Fitting a nanobody to a phage ABA sandwich domain

How do you grip a surface that is both greasy and charged? The site on our target, a bacterial phage ABA sandwich domain-containing protein, mixes tryptophan, valine and methionine with acidic and basic side chains. A binder has to cover the nonpolar groups while leaving the polar ones either a partner or access to water.

The target sequence: MTNTPYSVWIEAEQWEQLWNEDDDNTGVVVRFEGGSEWMATFFTYQNIFSMAKKNEETGECLRGSYFWASEMILVRKVTRIDIEVVIKNLLADGTFESVFKLCED

The starting nanobody, of 119 residues: EVQLVESGGGLVKPGGSLRLSCAASGFTRSVIFQAWFRQAPGKEREFVSKINWNGIKNYADSVKGRFTISRDNAKNSLYLQMNSLRAEDTAVYYCARADITPEEILDIWGQGTLVTVSS

All structures and binding effects here come from computation, not measurement. Numbering runs sequentially along each chain, without an antibody scheme. Each step makes substitutions in the parent, the best binder so far, and is judged against it.

We begin with K50N+T101Q. Binder K50, in CDR2, forms a salt bridge with target E11, and T101, in CDR3, makes a backbone hydrogen bond to target R31. Does this pair reduce affinity?

Result: Yes, predicted affinity falls, and we keep the starting design. The variant cannot be placed reliably on the target, so its contacts are unknown. Losing the charge that faced target E11 is a plausible cause, though the pair does not isolate it.

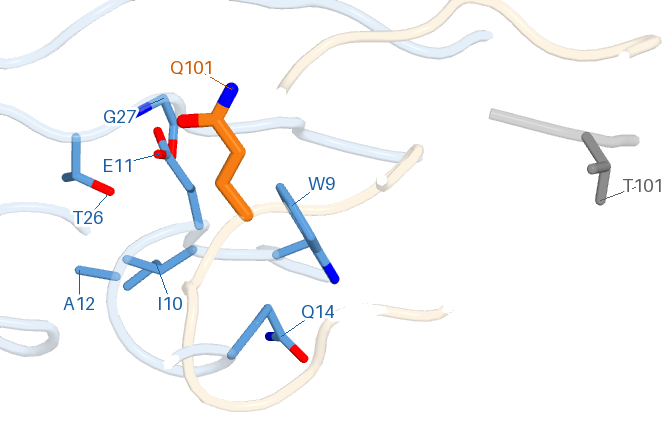
T101Q near target E11 and Q14, with the variant laid onto the parent's pose, the old side chain gray, the new one orange and target residues blue. In every panel, a dashed line is a polar contact in that particular model; the description keeps to bonds found in a majority of the models.

In CDR2, binder W53 lies against target M39, E71 and K101, and binder I56 against target T41, F43 and A69. Is binding enhanced by W53Y+I56Y?

Result: No, modelled binding is essentially unaltered, and the parent stays. Y53 now meets target M51 and K54, while Y56 reaches target W15, Q17, W19 and D24. The binder appears to shift, trading old contacts for comparable ones.

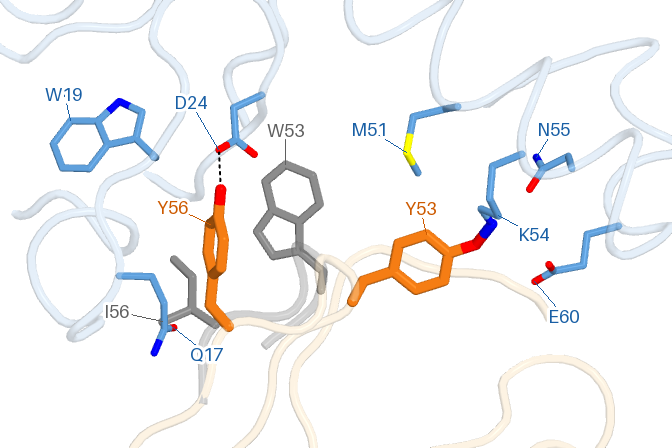
W53Y+I56Y near target W19, D24, M51 and K54, with the old binder laid onto the new pose.

Binder T28, in CDR1, grazes target D105, while I100, in CDR3, rests on target V29, E37, M39 and C103. Should we worry that T28R+I100Y might wreck binding?

Result: No, the prediction hardly moves, and the pair is set aside. R28 finds no lasting partner, and Y100 covers the same patch except target M39. Elsewhere, a new salt bridge from binder R45 to target E16 brings no net gain.

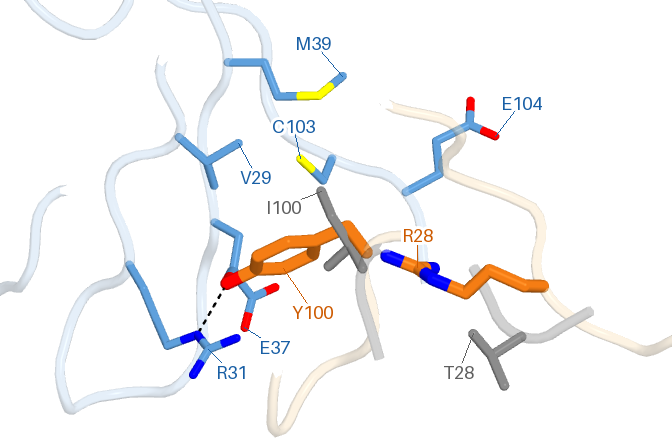
T28R+I100Y, with target V29, E37, M39 and C103.

Binder K57, in CDR2, touches target E60 and makes a backbone hydrogen bond to target K54. D107, in CDR3, has no stable partner. In short, what is the expected effect of K57T+D107L?

Result: It is expected to enhance binding, and this becomes the parent. T57 keeps the backbone bond and adds hydrogen bonds to target K54 and E60, while L107 leans on target Q14. A small hydroxyl probably suits this charged spot better than a second lysine, though either substitution could contribute.

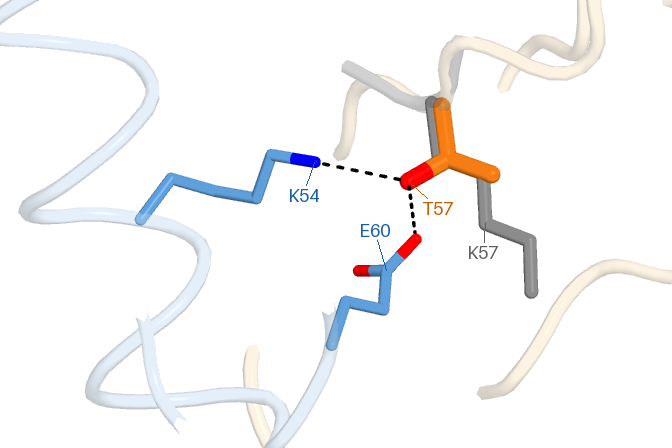
K57T, with target K54 and E60.

Binder R29, in CDR1, forms salt bridges with target E37 and D105 and bonds to the backbone of target C103. W53 still lies against target M39, E71 and K101. Does R29H+W53L make a weaker binder?

Result: Yes, it is predicted to be far weaker, and is dropped. H29 only brushes target D105, and L53 retains just target M39. Histidine is short and mostly uncharged, so the lost salt bridges are a likely cause, although the lost tryptophan may matter too.

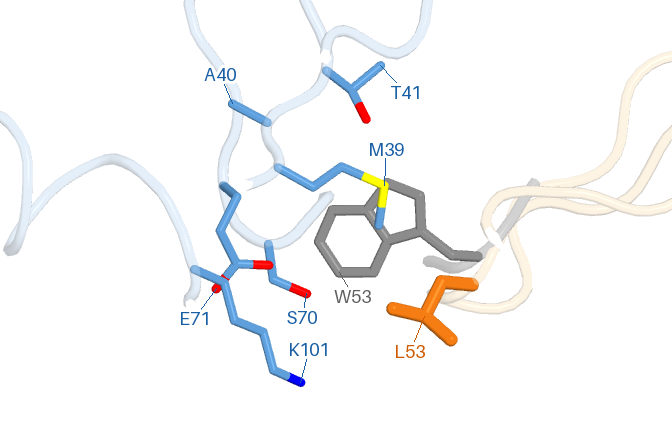
W53L, with target M39, E71 and K101.

Binder P102, in CDR3, hydrogen-bonds through its backbone to target R31. What does P102S do to affinity?

Result: Nothing meaningful is predicted, so proline stays. Serine makes the same bond, which presumably has no need of the ring.

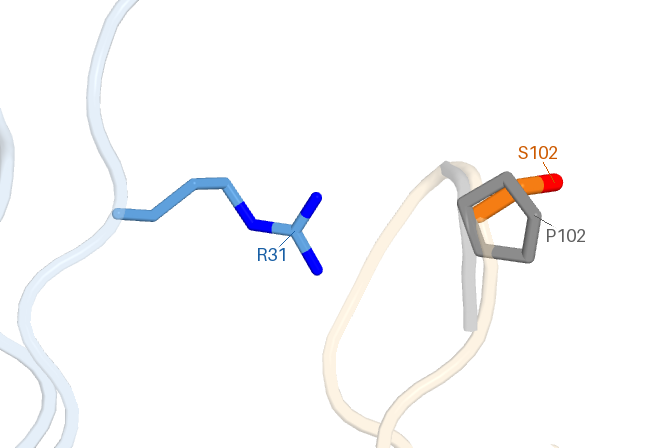
P102S, with target R31.

Nearby, binder T101 has its own backbone bond to target R31, which binder E104 only skims. Does T101A+E104A reduce affinity?

Result: No, computed affinity stays as it is, and so does the parent. Both alanines make backbone bonds to target R31, suggesting that the main chain does the work here.

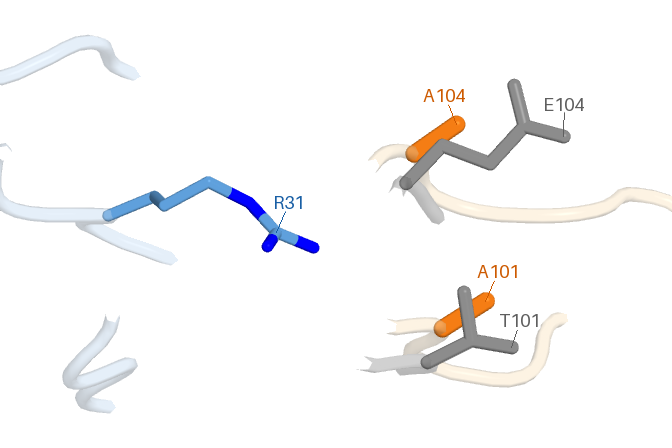
T101A+E104A, with target R31.

Binder L107 sits against target Q14. Is binding enhanced by L107H?

Result: No, it is essentially unaltered in the model, and we keep leucine. Histidine makes no persistent contact, so touching target Q14 seems to be worth little.

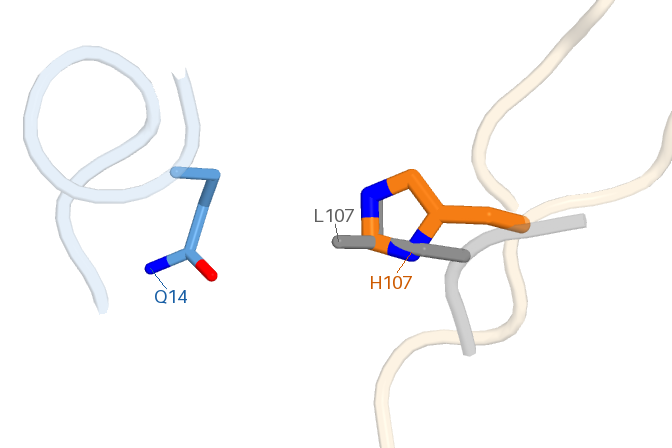
L107H, with target Q14.

Now take E103W+L107Y, which replaces that same leucine and a CDR3 glutamate that just reaches target R31. Should we fear for binding?

Result: No, predicted binding is left alone, and the parent stands. W103 remains at the fringe of target R31, and Y107 hydrogen-bonds to target W9. Packing lost elsewhere, on target W9 and V29, may offset that bond.

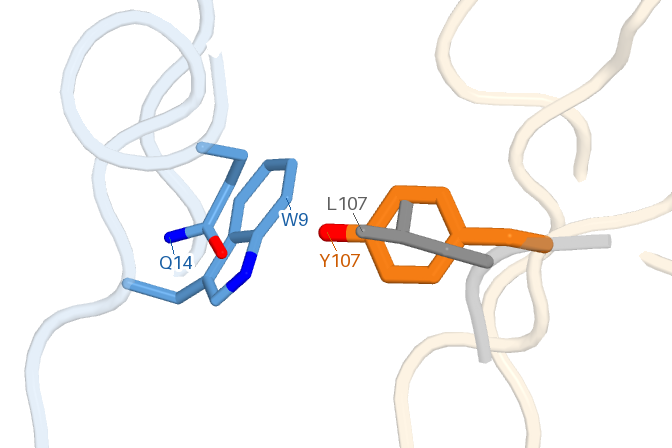
L107Y, with target W9 and Q14.

Binder N54, in CDR2, hydrogen-bonds to target T41 and the backbone of target S70. What effect should we expect from N54Q?

Result: It is expected to enhance binding, and is carried forward. Q54 keeps both bonds, while binder I56 loses touch with target A69. The longer amide may reach its partners more comfortably, but the contacts do not explain the gain.

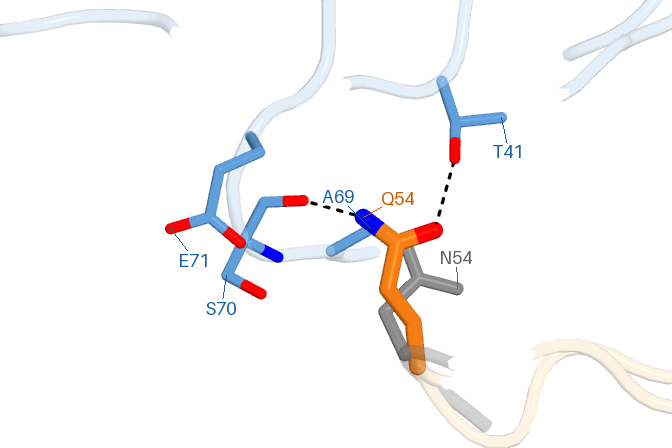
N54Q, with target T41, A69 and S70.

Binder I56 now rests on target F43 alone. Does I56F make a weaker binder?

Result: Yes, it is computed to be weaker, so isoleucine stays. The ring touches target N25, T41, F43, M51, F67 and A69, yet binder R29 loses its salt bridge to target D105. Perhaps the bulk nudges the binder out of position, which would also fit the shift seen with W53Y+I56Y.

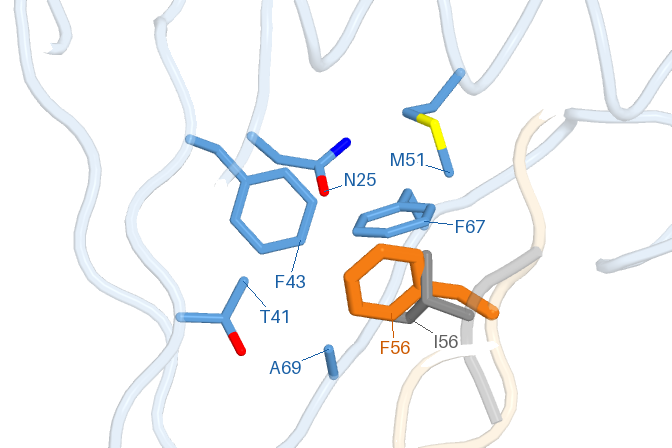
I56F, with target N25, F43, M51 and F67.

Return to binder T101 and its backbone bond to target R31. What does T101R do to affinity?

Result: Predicted affinity holds steady, and the parent is unchanged. The backbone bond survives. Since this position tolerates both alanine and arginine, K50N looks the likelier cause of the loss in our first step.

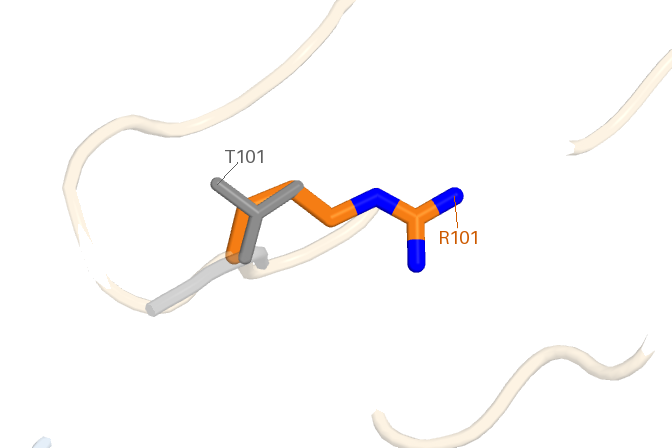
T101R, with no target residue close enough to draw.

Binder F33, in CDR1, contacts target W9, E11 and W15, and binder W53 contacts target M39, E71 and K101. Does F33Y+W53H reduce affinity?

Result: No, modelled affinity is about the same, and neither is adopted. Y33 keeps target E11 and W15, and H53 keeps only target M39. That is also all L53 kept, which points toward R29H as the source of the earlier large loss.

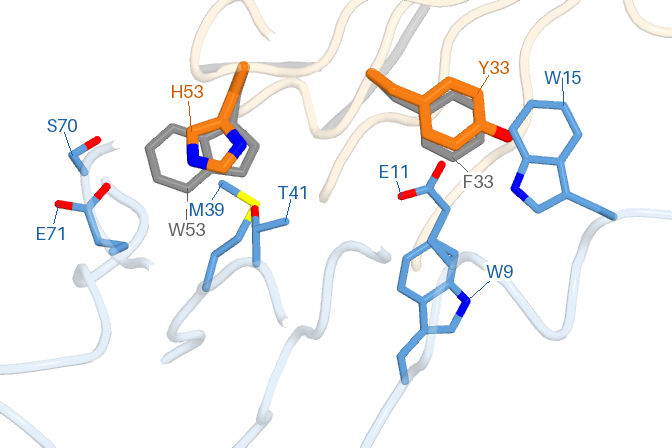
F33Y+W53H, with target W9, E11, W15 and M39.

In the current parent, binder E104 and L107 make only glancing contact with target R31 and Q14, respectively. Is binding enhanced by E104D+L107M?

Result: No, the prediction is essentially unaltered, and we keep the parent. D104 makes a backbone bond to target R31, and M107 has no settled partner. Neither side chain seems to bear much load.

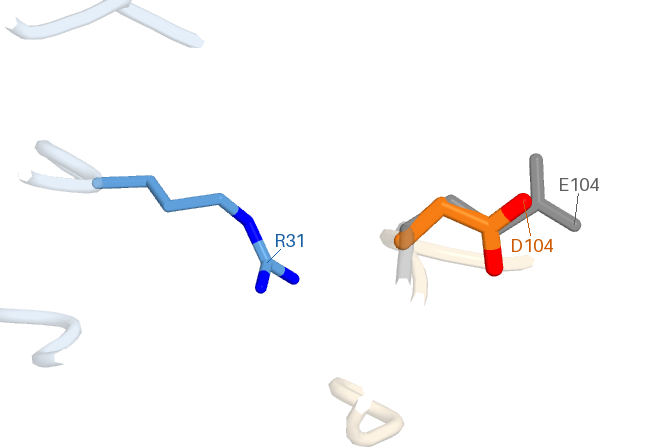
E104D, with target R31.

Binder I105, in CDR3, nestles against target W9 and V29. Should I105L worry us?

Result: No, it seems to leave computed binding alone, and isoleucine remains. Leucine holds target W9 but loses V29, while binder F47 picks up target Q17, possibly in compensation.

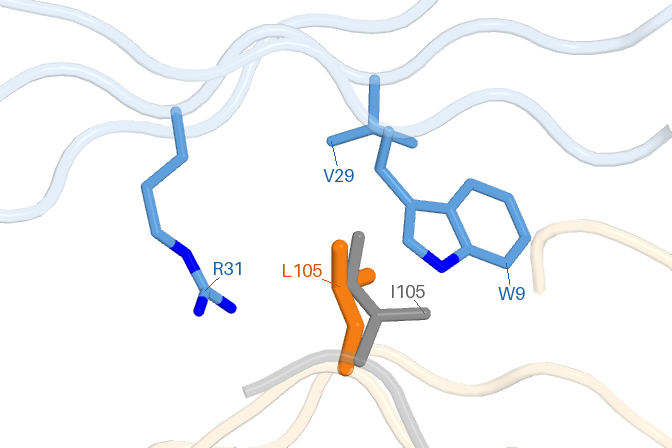
I105L, with target W9, V29 and R31.

In CDR1, binder S30 scarcely reaches target C103 and E104, while F33 lies on target W9, E11 and W15. Briefly, what is the expected effect of S30Y+F33I?

Result: It is expected to enhance binding greatly, and becomes the parent. Y30 covers target M39 and C103 and hydrogen-bonds to target K101. I33 retains target E11 and W15, and binder W53 leaves target E71 and K101 for G27. Tyrosine plausibly fills space that serine could not, but the smaller residue at 33 may also help the loops settle, so the credit belongs to the pair.

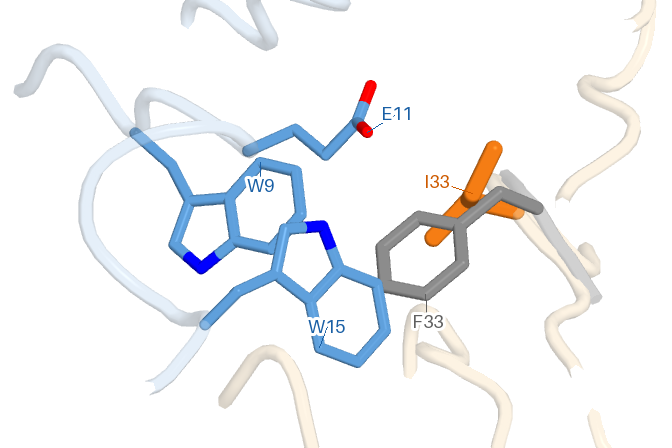
F33I, with target W9, E11 and W15.

Binder T57 hydrogen-bonds to target K54 and E60, and binder L107 now rests on target W15. Does T57K+L107A make a weaker binder?

Result: Yes, weaker binding is predicted, and the parent stands. K57 keeps only the backbone bond, and binder A107 and A35 are both out of contact with target W15. Given the earlier tolerance at 107, the lost threonine bonds are the likelier cause, though leucine may matter more in this parent.

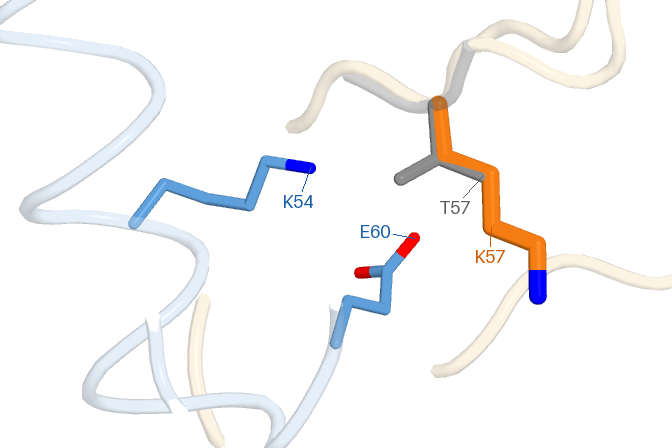
T57K, with target K54 and E60.

The best design overall carries S30Y+F33I+N54Q+K57T+D107L. It is predicted to bind far better than the start, through a confidently modelled interface.

Its sequence: EVQLVESGGGLVKPGGSLRLSCAASGFTRYVIIQAWFRQAPGKEREFVSKINWQGITNYADSVKGRFTISRDNAKNSLYLQMNSLRAEDTAVYYCARADITPEEILLIWGQGTLVTVSS

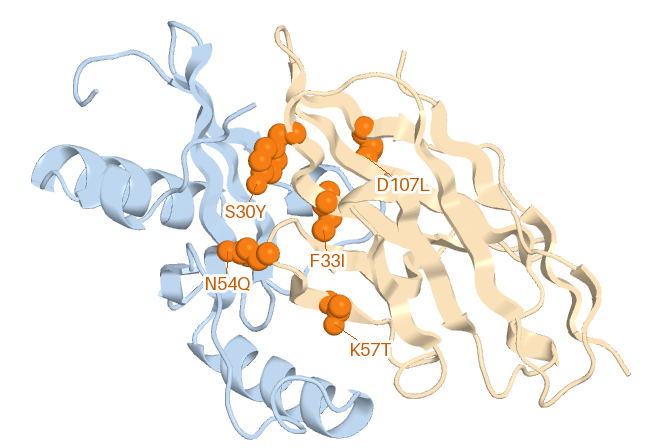
The final complex, with the target pale blue, the binder pale orange and side chains that differ from the start as orange spheres.

So what does this target want? The predictions favor positive charges facing its acids: binder R29 against target E37 and D105, and binder K50 against target E11. In CDR1 they favor tyrosine at 30, over target M39 and C103, together with isoleucine at 33. In CDR2 they favor neutral hydrogen bonders, with glutamine at 54 for target T41 and S70, and threonine at 57 for target K54 and E60.

Nonpolar packing completes the modelled interface, with binder I32 and I105 on target W9 and V29, and binder I33, F37, L107 and W109 around target W15, though several of these were never varied. Binder positions 101 to 104 accept varied side chains, probably because they hold target R31 through the backbone.

The predictions argue against removing the charges at binder positions 29 and 50 or restoring lysine at 57, each a lesson inferred from paired substitutions. At binder position 56 they favor compact isoleucine over phenylalanine, even though the ring touches more of the target.